The target is an acylphosphatase from Chlamydiia, a member of a family of small enzymes that hydrolyze acyl phosphates. The sequence used here may be just one domain of the protein.

Target sequence: MSDFEFKNIKLELHVIVWGRVQGVGFRMAARHYALKYNLVGSVQNLEDGNVEIFAQGSRQELEKFIQDIKDHFNHGYIARMDTKYSKPTHAFHQFMILS

The site centers on a helix carrying the target's Arg27, Met28, Arg31 and His32. Around it lie the loop from Gly23 to Gly25, a second helix bearing His72, and the C-terminal stretch with Ile97 and Ser99. The binder is a 126-residue nanobody, numbered sequentially along its chain rather than by an antibody scheme.

Starting design: QVQLQESGGGLVQAGGSLRLSCAASGGTSSIYLMAWFRQAPGKAREFAAGIVRSDGYTDYEDSVKGRFTISRDNAKNTMYLQMNSLKPEDTAVYYCAAFLPLGGPGFYGADRANYWGKGTQVTVSS

The two are predicted to dock like this:
Amino acid sequence: MSDFEFKNIKLELHVIVWGRVQGVGFRMAARHYALKYNLVGSVQNLEDGNVEIFAQGSRQELEKFIQDIKDHFNHGYIARMDTKYSKPTHAFHQFMILS
Amino acid sequence: QVQLQESGGGLVQAGGSLRLSCAASGGTSSIYLMAWFRQAPGKAREFAAGIVRSDGYTDYEDSVKGRFTISRDNAKNTMYLQMNSLKPEDTAVYYCAAFLPLGGPGFYGADRANYWGKGTQVTVSS
């Protein structure tokens, strides 16, 4: 598979975000950036105070999505962001904020 | 320049209700998102509720979900926050905030609204 063909494969991004990320409008911003890149997936507050994101799209779209979130919430909000790319494991049809 | 004016704050007993209003004026057609933030004494300003202008999509901070309802009257360029079942921990200054679209001036974030109102005090007594 060529590098060009690989770039067009749909991927799933799973993110856990630590920091001052609940109660700051994080989920609304994540949805906005997901819609900007036509991503599907979800964002959810976790009981431990973290935020969980699933997003599906091309690698380029997903990388831009993550960078926009980092730019929106400077280093004072996001303490850590763990990311994992994989094949799609969920059937998403839109980008949703989950409770 | 967008100008935001809050009203409707006051003193209420626990279990009571208040309705906050935020009237927007000036260049309001460019606004993407309006939100209510609140700040209790000695605490950071926190998101309470938000509404996207174009599609009416809403989100709520978990501690107010089910008790607070955000809405908007587009004809009046006014956003509302209906606050029911108020608790002493809801005591705060409530700020109206407006956000412009991404790619324009400013960015979205807890402290990065493009425009803020002056705030309205809500005090919930036991």
């Amino acid at each position: 598979m060529s590098d060009f063909e690989f770039k067009n494969i749909k991927l799933e991004l799973h993110v856990i975000v630590w920091g001052r990320v609940q109660g700051v409008g994080f989920r609304m911003a994540a949805r906005h950036y997901a819609l900007k890149y036509n991503l599907v997936g979800s964002v959810q507050n976790l009981e431990d105070g973290n935020v969980e994101i699933f997003a599906q799209g091309s690698r380029q779209e997903l990388e831009k999505f993550i960078q926009d979130i980092k730019d929106h919430f400077n280093h004072g909000y996001i303490a850590r962001m763990d990311t994992k790319y994989s094949k799609p494991t969920h059937a998403f049809h839109q980008f949703m904020i989950l409770s | 320049q967008v100008q935001l004016q809050e009203s409707g704050g006051g003193l209420v007993q626990a279990g009571g209700s208040l309705r906050l209003s935020c009237a927007a004026s000036g260049g309001t057609s460019s606004i993407y998102l309006m939100a209510w933030f609140r700040q209790a004494p000695g605490k950071a300003r926190e998101f309470a509720a938000g509404i996207v202008r174009s599609d009416g999509y809403t989100d709520y901070e978990d501690s107010v979900k089910g008790r607070f309802t955000i809405s908007r009257d587009n004809a009046k360029n006014t956003m509302y926050l209906q606050m029911n079942s108020l608790k002493p921990e809801d005591t705060a200054v409530y700020y109206c905030a407006a956000f412009l679209p991404l790619g324009g001036p400013g960015f979205y974030g807890a402290d990065r609204a493009n425009y803020w109102g002056k705030g309205t005090q809500v005090t919930v007594s036991s």

At the outset, the nanobody's Leu33, Phe47 and Asp59 gather around the target's Met28, while its Asp55, Asp59 and Asp62 pair with the target's arginines. All structures and outcomes here are computed by a structural model and have not been verified by experiment. Each candidate carries substitutions in the nanobody and is compared with the reference, the best design so far, which is initially the starting design.

L33I, in CDR1, is predicted to weaken binding. The original leucine rests against the target's Met28, and with isoleucine the model cannot place the nanobody reliably. The two side chains have the same volume, so a difference in shape may matter in this setting, but there are no dependable new contacts to test that idea. Leucine stays.

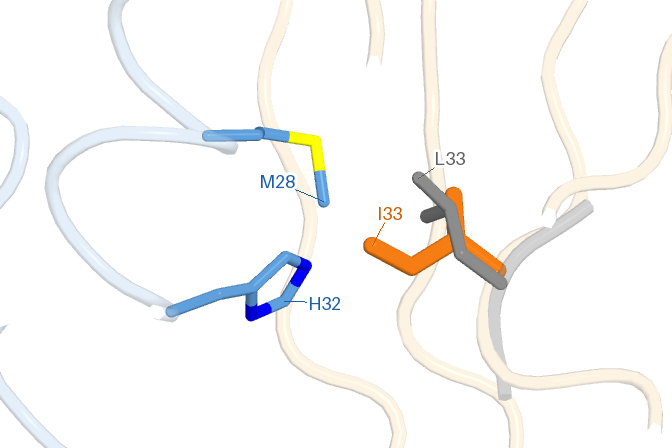
L33I beside the target's Met28 and His32, with the old side chain in gray, the new one in orange and target residues in blue. In every panel, a dashed line is a polar contact in that particular model; only those that persist from model to model count as bonds in the text.

With G109K, in CDR3, predicted affinity decreases sharply. The glycine only grazes the target's Val24, His72 and Phe73, and the lysine version has no well-defined binding mode. A long, charged side chain may not fit beside this largely nonpolar patch, or the loop may need backbone angles that glycine adopts most easily.

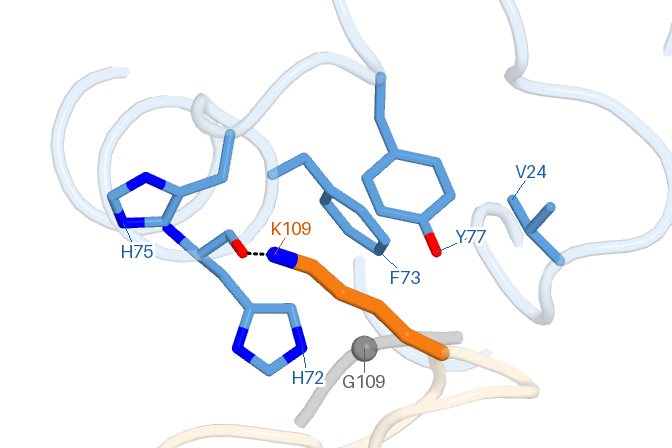
G109K with the target's Val24, His72, Phe73, His75 and Tyr77.

Y32R, in CDR1, is predicted to impair binding severely. The nanobody's Tyr32 lies against the target's His32 and also hydrogen-bonds to it, whereas the arginine leaves the complex poorly determined. Losing the aromatic ring is one likely cost, and bringing positive charge toward an arginine-bearing helix may be another.

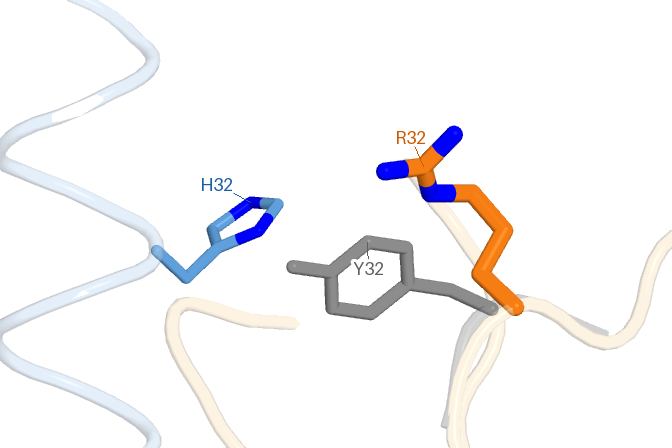
Y32R near the target's His32, with the variant laid onto the earlier design's pose.

The CDR2 candidate D55I is predicted to bind much more weakly. Asp55 forms a salt bridge with the target's Arg31, which isoleucine cannot do, and no trustworthy arrangement emerges without it. The inference is that this arginine needs a charged partner here.

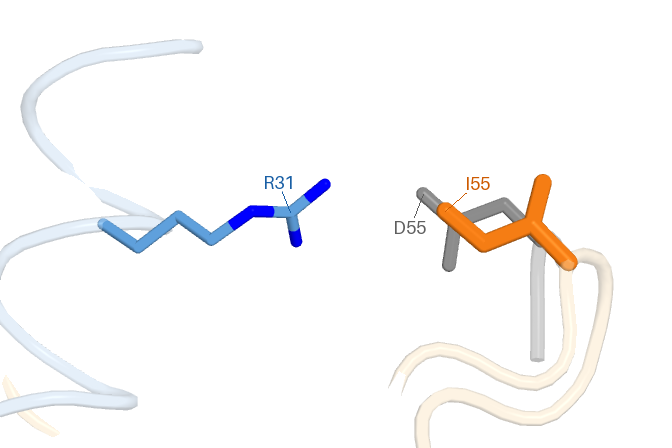
D55I and the target's Arg31, with the variant superimposed on the earlier design's pose.

L102Y, in CDR3, is predicted to weaken binding. The leucine makes only glancing contact with the target's His32, yet with tyrosine the docking becomes uncertain. So marginal a contact does little to explain the result, and the starting design remains the reference.

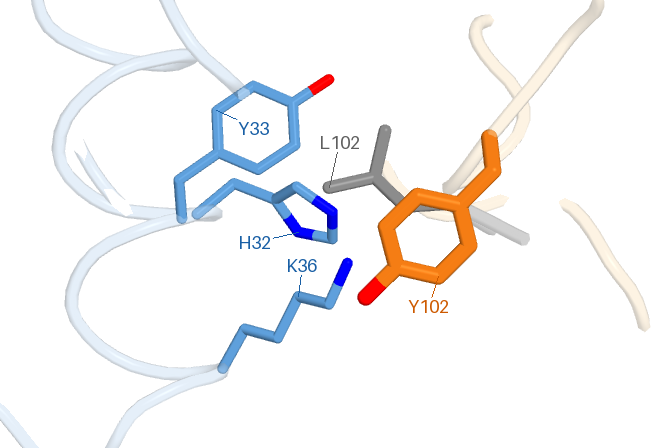
L102Y alongside the target's His32, Tyr33 and Lys36.

V52F, in CDR2, is predicted to strengthen binding greatly. Valine scarcely reaches the target's Met28 and Arg31, while phenylalanine packs against both and against His32 as well. The ring seems to fill space left open over the helix, where a methionine, the flat end of an arginine and a histidine all make good neighbors for an aromatic group.

There are adjustments elsewhere too. The nanobody's Leu102 now meets the target's Asp68, its Asp62 loses the salt bridge to the target's Arg27, and its Asp111 loses a hydrogen bond to the target's Tyr77. Those polar links appear to be expendable, and this candidate becomes the reference.

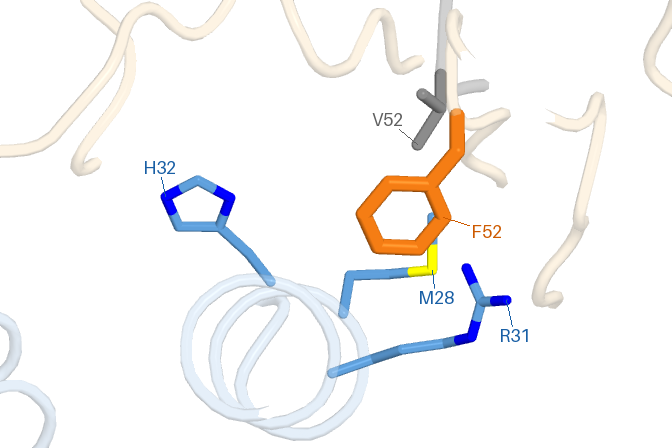
V52F with the target's Met28, Arg31 and His32.

Predicted affinity decreases steeply with D59Y, also in CDR2. Asp59 does double duty, forming a salt bridge with the target's Arg27 while fitting against Met28 and Ile97. Tyrosine removes the charge and adds bulk, and the model finds no convincing placement. With the nanobody's Asp62 no longer engaged, Arg27 may depend all the more on this aspartate.

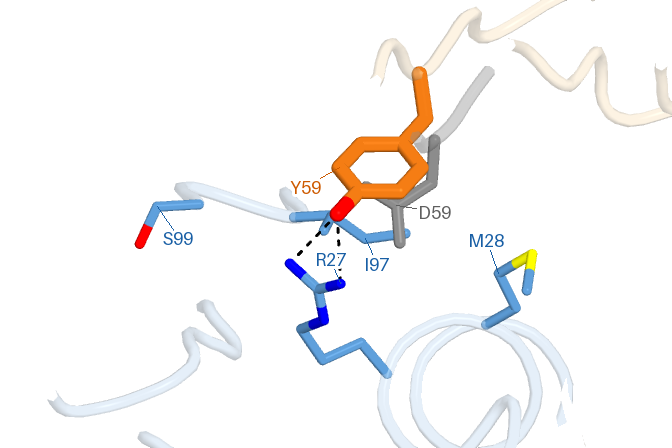
D59Y among the target's Arg27, Met28, Ile97 and Ser99.

D55F is predicted to impair binding heavily. The salt bridge to the target's Arg31 is again given up, and the nanobody's position becomes unreliable. An aromatic ring can in principle stack on an arginine, but here that seems a poor exchange for the carboxylate.

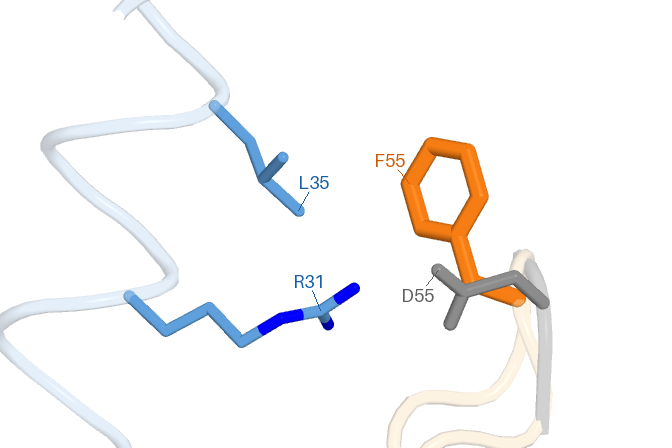
D55F near the target's Arg31 and Leu35, shown on the earlier design's pose.

For D55W, the prediction is much weaker binding. Tryptophan offers the target's Arg31 a broader ring in place of the salt bridge, but no credible complex results. Isoleucine, phenylalanine and tryptophan differ in shape and are all uncharged and bulkier than aspartate, which points to a need for a compact acidic group. Asp55 is retained.

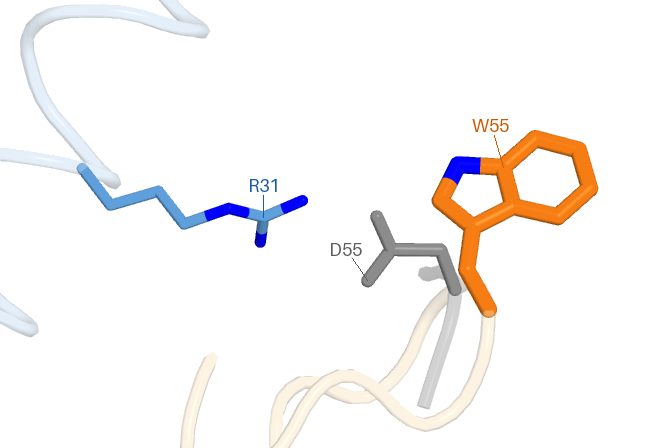
D55W and the target's Arg31, with the variant overlaid on the earlier design's pose.

F52W is predicted to weaken binding greatly. Phenylalanine sits against the target's Met28, Arg31 and His32, and with tryptophan the model no longer settles on a binding mode. The space that takes a single ring may be too tight, or the wrong shape, for a fused pair.

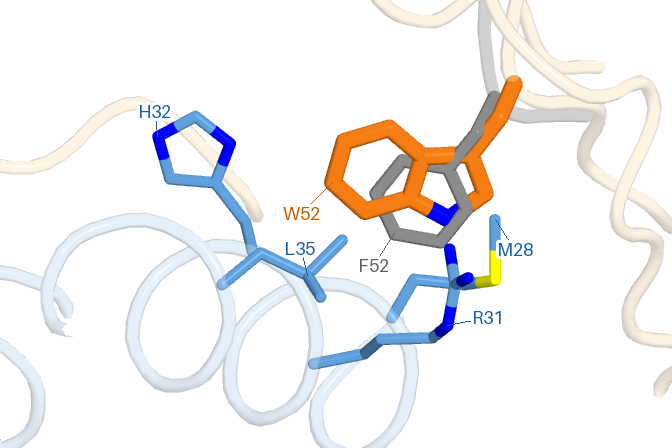
F52W with the target's Met28, Arg31, His32 and Leu35.

The candidate carrying L102A is predicted to bind more tightly. In the reference, this CDR3 leucine leans on the target's Tyr33 and Asp68, while alanine makes no lasting contact with the target. The contacts alone do not explain the gain, although pressing a greasy side chain against an aspartate could cost more than it returns. Ala102 joins Phe52 in the new reference.

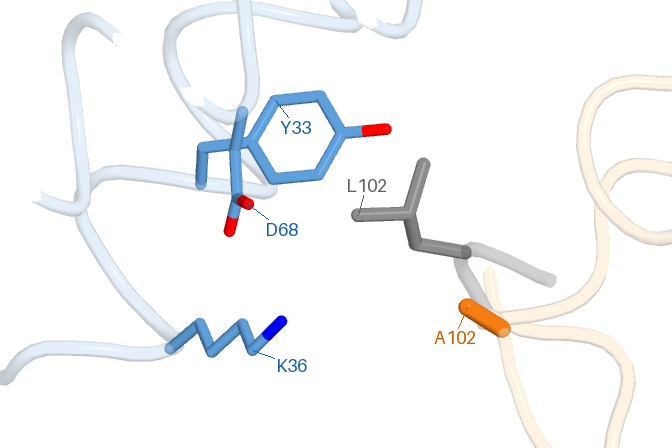
L102A beside the target's Tyr33, Lys36 and Asp68.

With I51Y, in CDR2, predicted affinity decreases. Both isoleucine and tyrosine merely brush the target's Met28, and the neighboring Phe52 even gains contact with the target's Leu35, so the interface gives no clear reason. Position 51 usually points into a nanobody's own core, where a tyrosine might disturb the support for the loop. Isoleucine is kept.

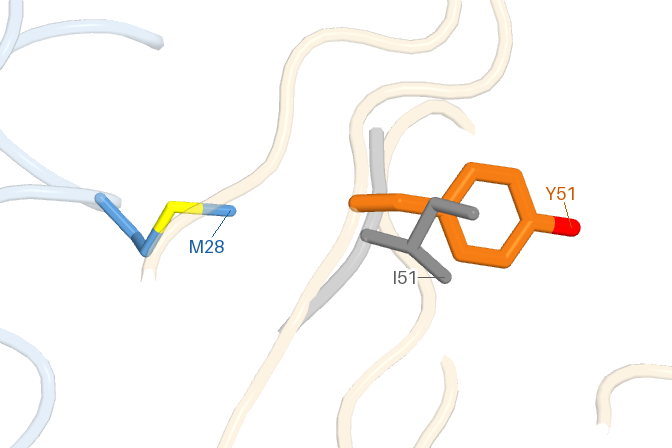
I51Y and the target's Met28.

Y57S, further along CDR2, is predicted to impair binding. The tyrosine spans the target's Arg31 and Ile97, packing against both and hydrogen-bonding to the backbone of Ile97. Serine makes only faint contact with the target's Met28 and Arg31. It keeps a hydroxyl but apparently lacks the reach to tie the helix to the C-terminal strand.

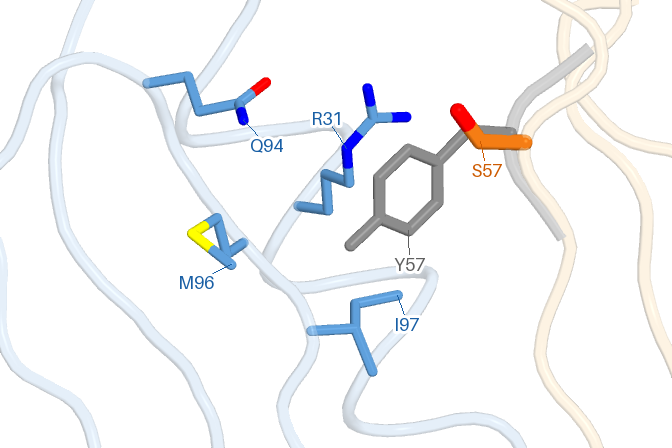
Y57S with the target's Arg31, Gln94, Met96 and Ile97.

L33Q is predicted to bind far more weakly. Leucine's contact with the target's Met28 is nonpolar, and the glutamine version cannot be docked with any certainty. An amide in this spot would probably have to shed water without finding good hydrogen-bond partners in return.

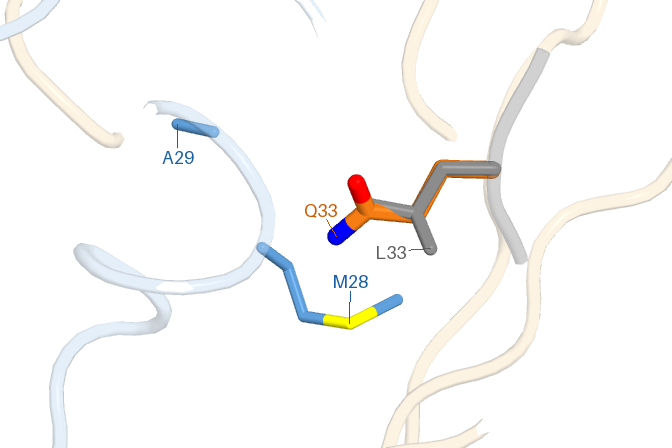
L33Q next to the target's Met28 and Ala29.

Together, L33M and G50W are predicted to weaken binding severely. Leu33 lies against the target's Met28, and Gly50 of CDR2 just skims the same residue. With both replaced, the complex is ill-defined. Tryptophan could easily crowd the space that glycine leaves for the target's methionine, but the two substitutions cannot be judged separately.

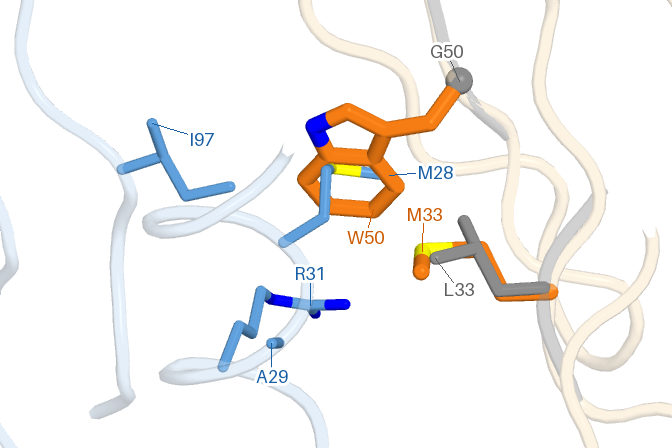
G50W and L33M near the target's Met28, Ala29, Arg31 and Ile97, with the variant laid onto the earlier design's pose.

Combining L33V with D59P brings a large decrease in predicted affinity. Both original residues touch the target's Met28, and Asp59 also engages Arg27 and Ile97. The new pair yields no dependable structure for the complex. Valine shortens one side chain, while proline removes a charge and constrains the backbone, so either or both could be responsible.

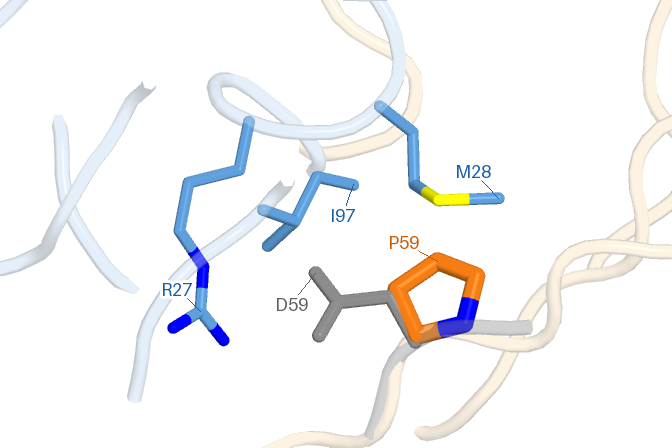
D59P with the target's Arg27, Met28 and Ile97, shown on the earlier design's pose.

F52Y and Y57A in combination are predicted to impair binding greatly. Tyr52 still packs against the target's Met28 and Arg31 and adds a hydrogen bond to the Met28 backbone, but it loses the contact with His32. Ala57 only grazes Met28 and Arg31, giving up the tyrosine's hold on Ile97, and the nanobody shifts on the target. The result agrees with the cost of shortening position 57 to serine, though the share due to Tyr52 is unknown. The reference is unchanged.

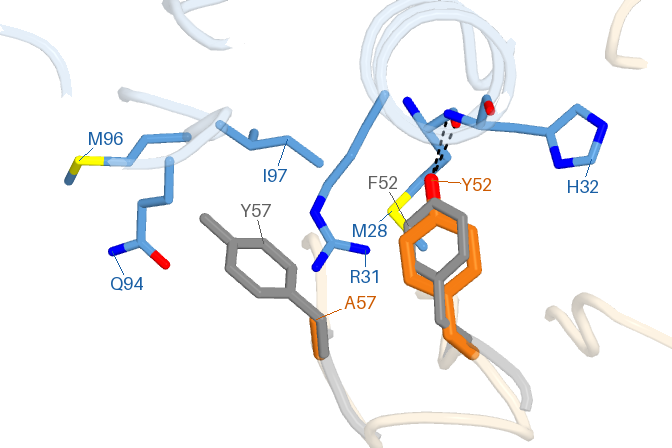
F52Y and Y57A with the target's Met28, Arg31, His32, Gln94, Met96 and Ile97.

L33I paired with A102R is predicted to improve binding. Isoleucine rests on the target's Met28 as leucine did, and arginine, like the alanine before it, has no persistent target contact, so the contacts leave the gain unexplained. L33I alone was unfavorable in the starting design, but the background now includes Phe52 and a different residue at 102. Isoleucine may suit this setting, or arginine may more than offset its cost. Both substitutions pass into the new reference.

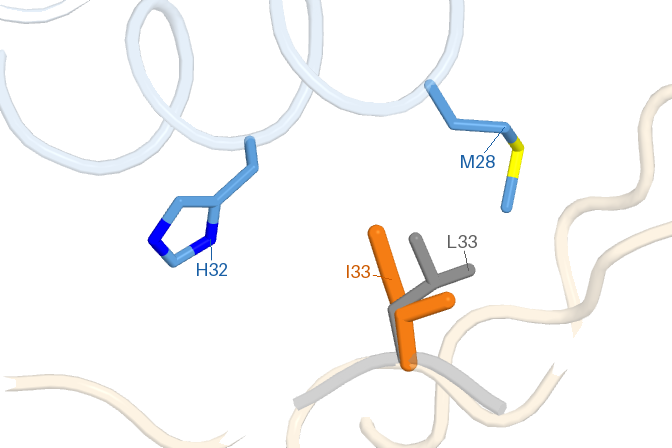
L33I with the target's Met28 and His32.

F99Y, in CDR3, is predicted to leave binding essentially unchanged. Either ring packs against the target's His72, and the added hydroxyl finds no new partner on the target. The ring appears to be what counts, and the reference keeps phenylalanine.

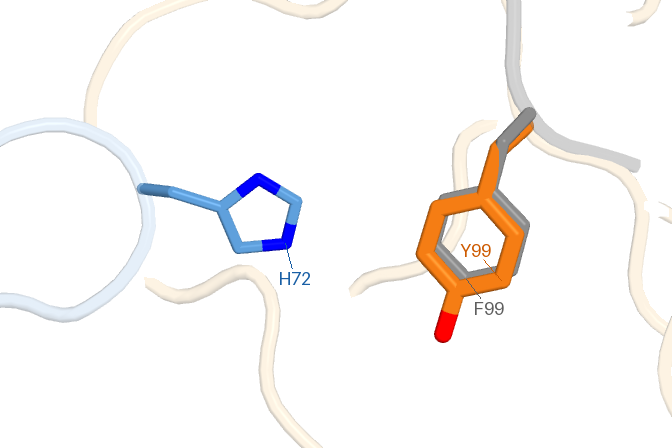
F99Y beside the target's His72.

The best design overall carries L33I, V52F and L102R relative to the start. It is predicted to bind much more tightly than the starting design, and its interface is modelled with confidence.

Final design: QVQLQESGGGLVQAGGSLRLSCAASGGTSSIYIMAWFRQAPGKAREFAAGIFRSDGYTDYEDSVKGRFTISRDNAKNTMYLQMNSLKPEDTAVYYCAAFLPRGGPGFYGADRANYWGKGTQVTVSS

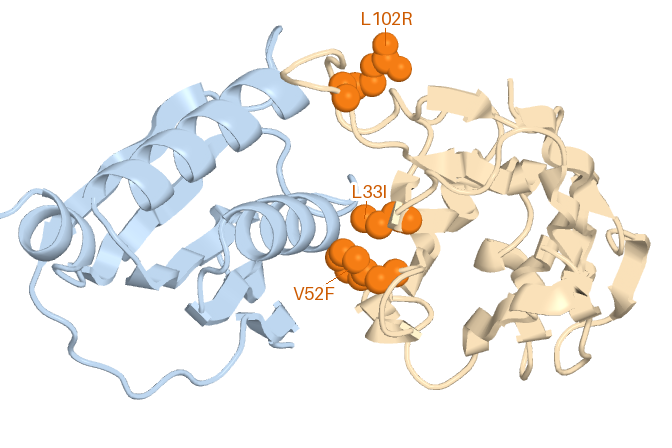
The whole final complex, with the target in pale blue, the nanobody in pale orange and the side chains that differ from the start as orange spheres.

The predictions favor a binder that encloses the target's Met28 in well-fitted nonpolar side chains and meets the flanking arginines with acids. At nanobody position 52 they favor phenylalanine, which covers the target's Met28, Arg31 and His32 where valine falls short and tryptophan seems too large. Position 33 suits leucine or, in the final background, isoleucine. Asp55 should stay to pair with the target's Arg31, and Asp59 with Arg27. Tyr57 links the target's Arg31 to Ile97, Tyr32 covers the target's His32, and either phenylalanine or tyrosine at 99 serves against the target's His72.

The framework also takes part in the final model, although these positions were never varied. The nanobody's Phe37 and Phe47 pack against the target's Val24, and Phe47 makes a backbone hydrogen bond to Gly23. The backbone of the nanobody's Tyr60 hydrogen-bonds to the target's Arg27, and its Lys65 to the target's Ser99.

The predictions argue against trading either key aspartate for a hydrophobic residue, shortening Tyr57, or putting glutamine at 33, arginine at 32, tyrosine at 51 or lysine at 109. Position 102 need not touch the target at all, and leucine and tyrosine are best avoided there. Added bulk is favored only where it appears to fill an existing gap while leaving the salt bridges of Asp55 and Asp59 intact.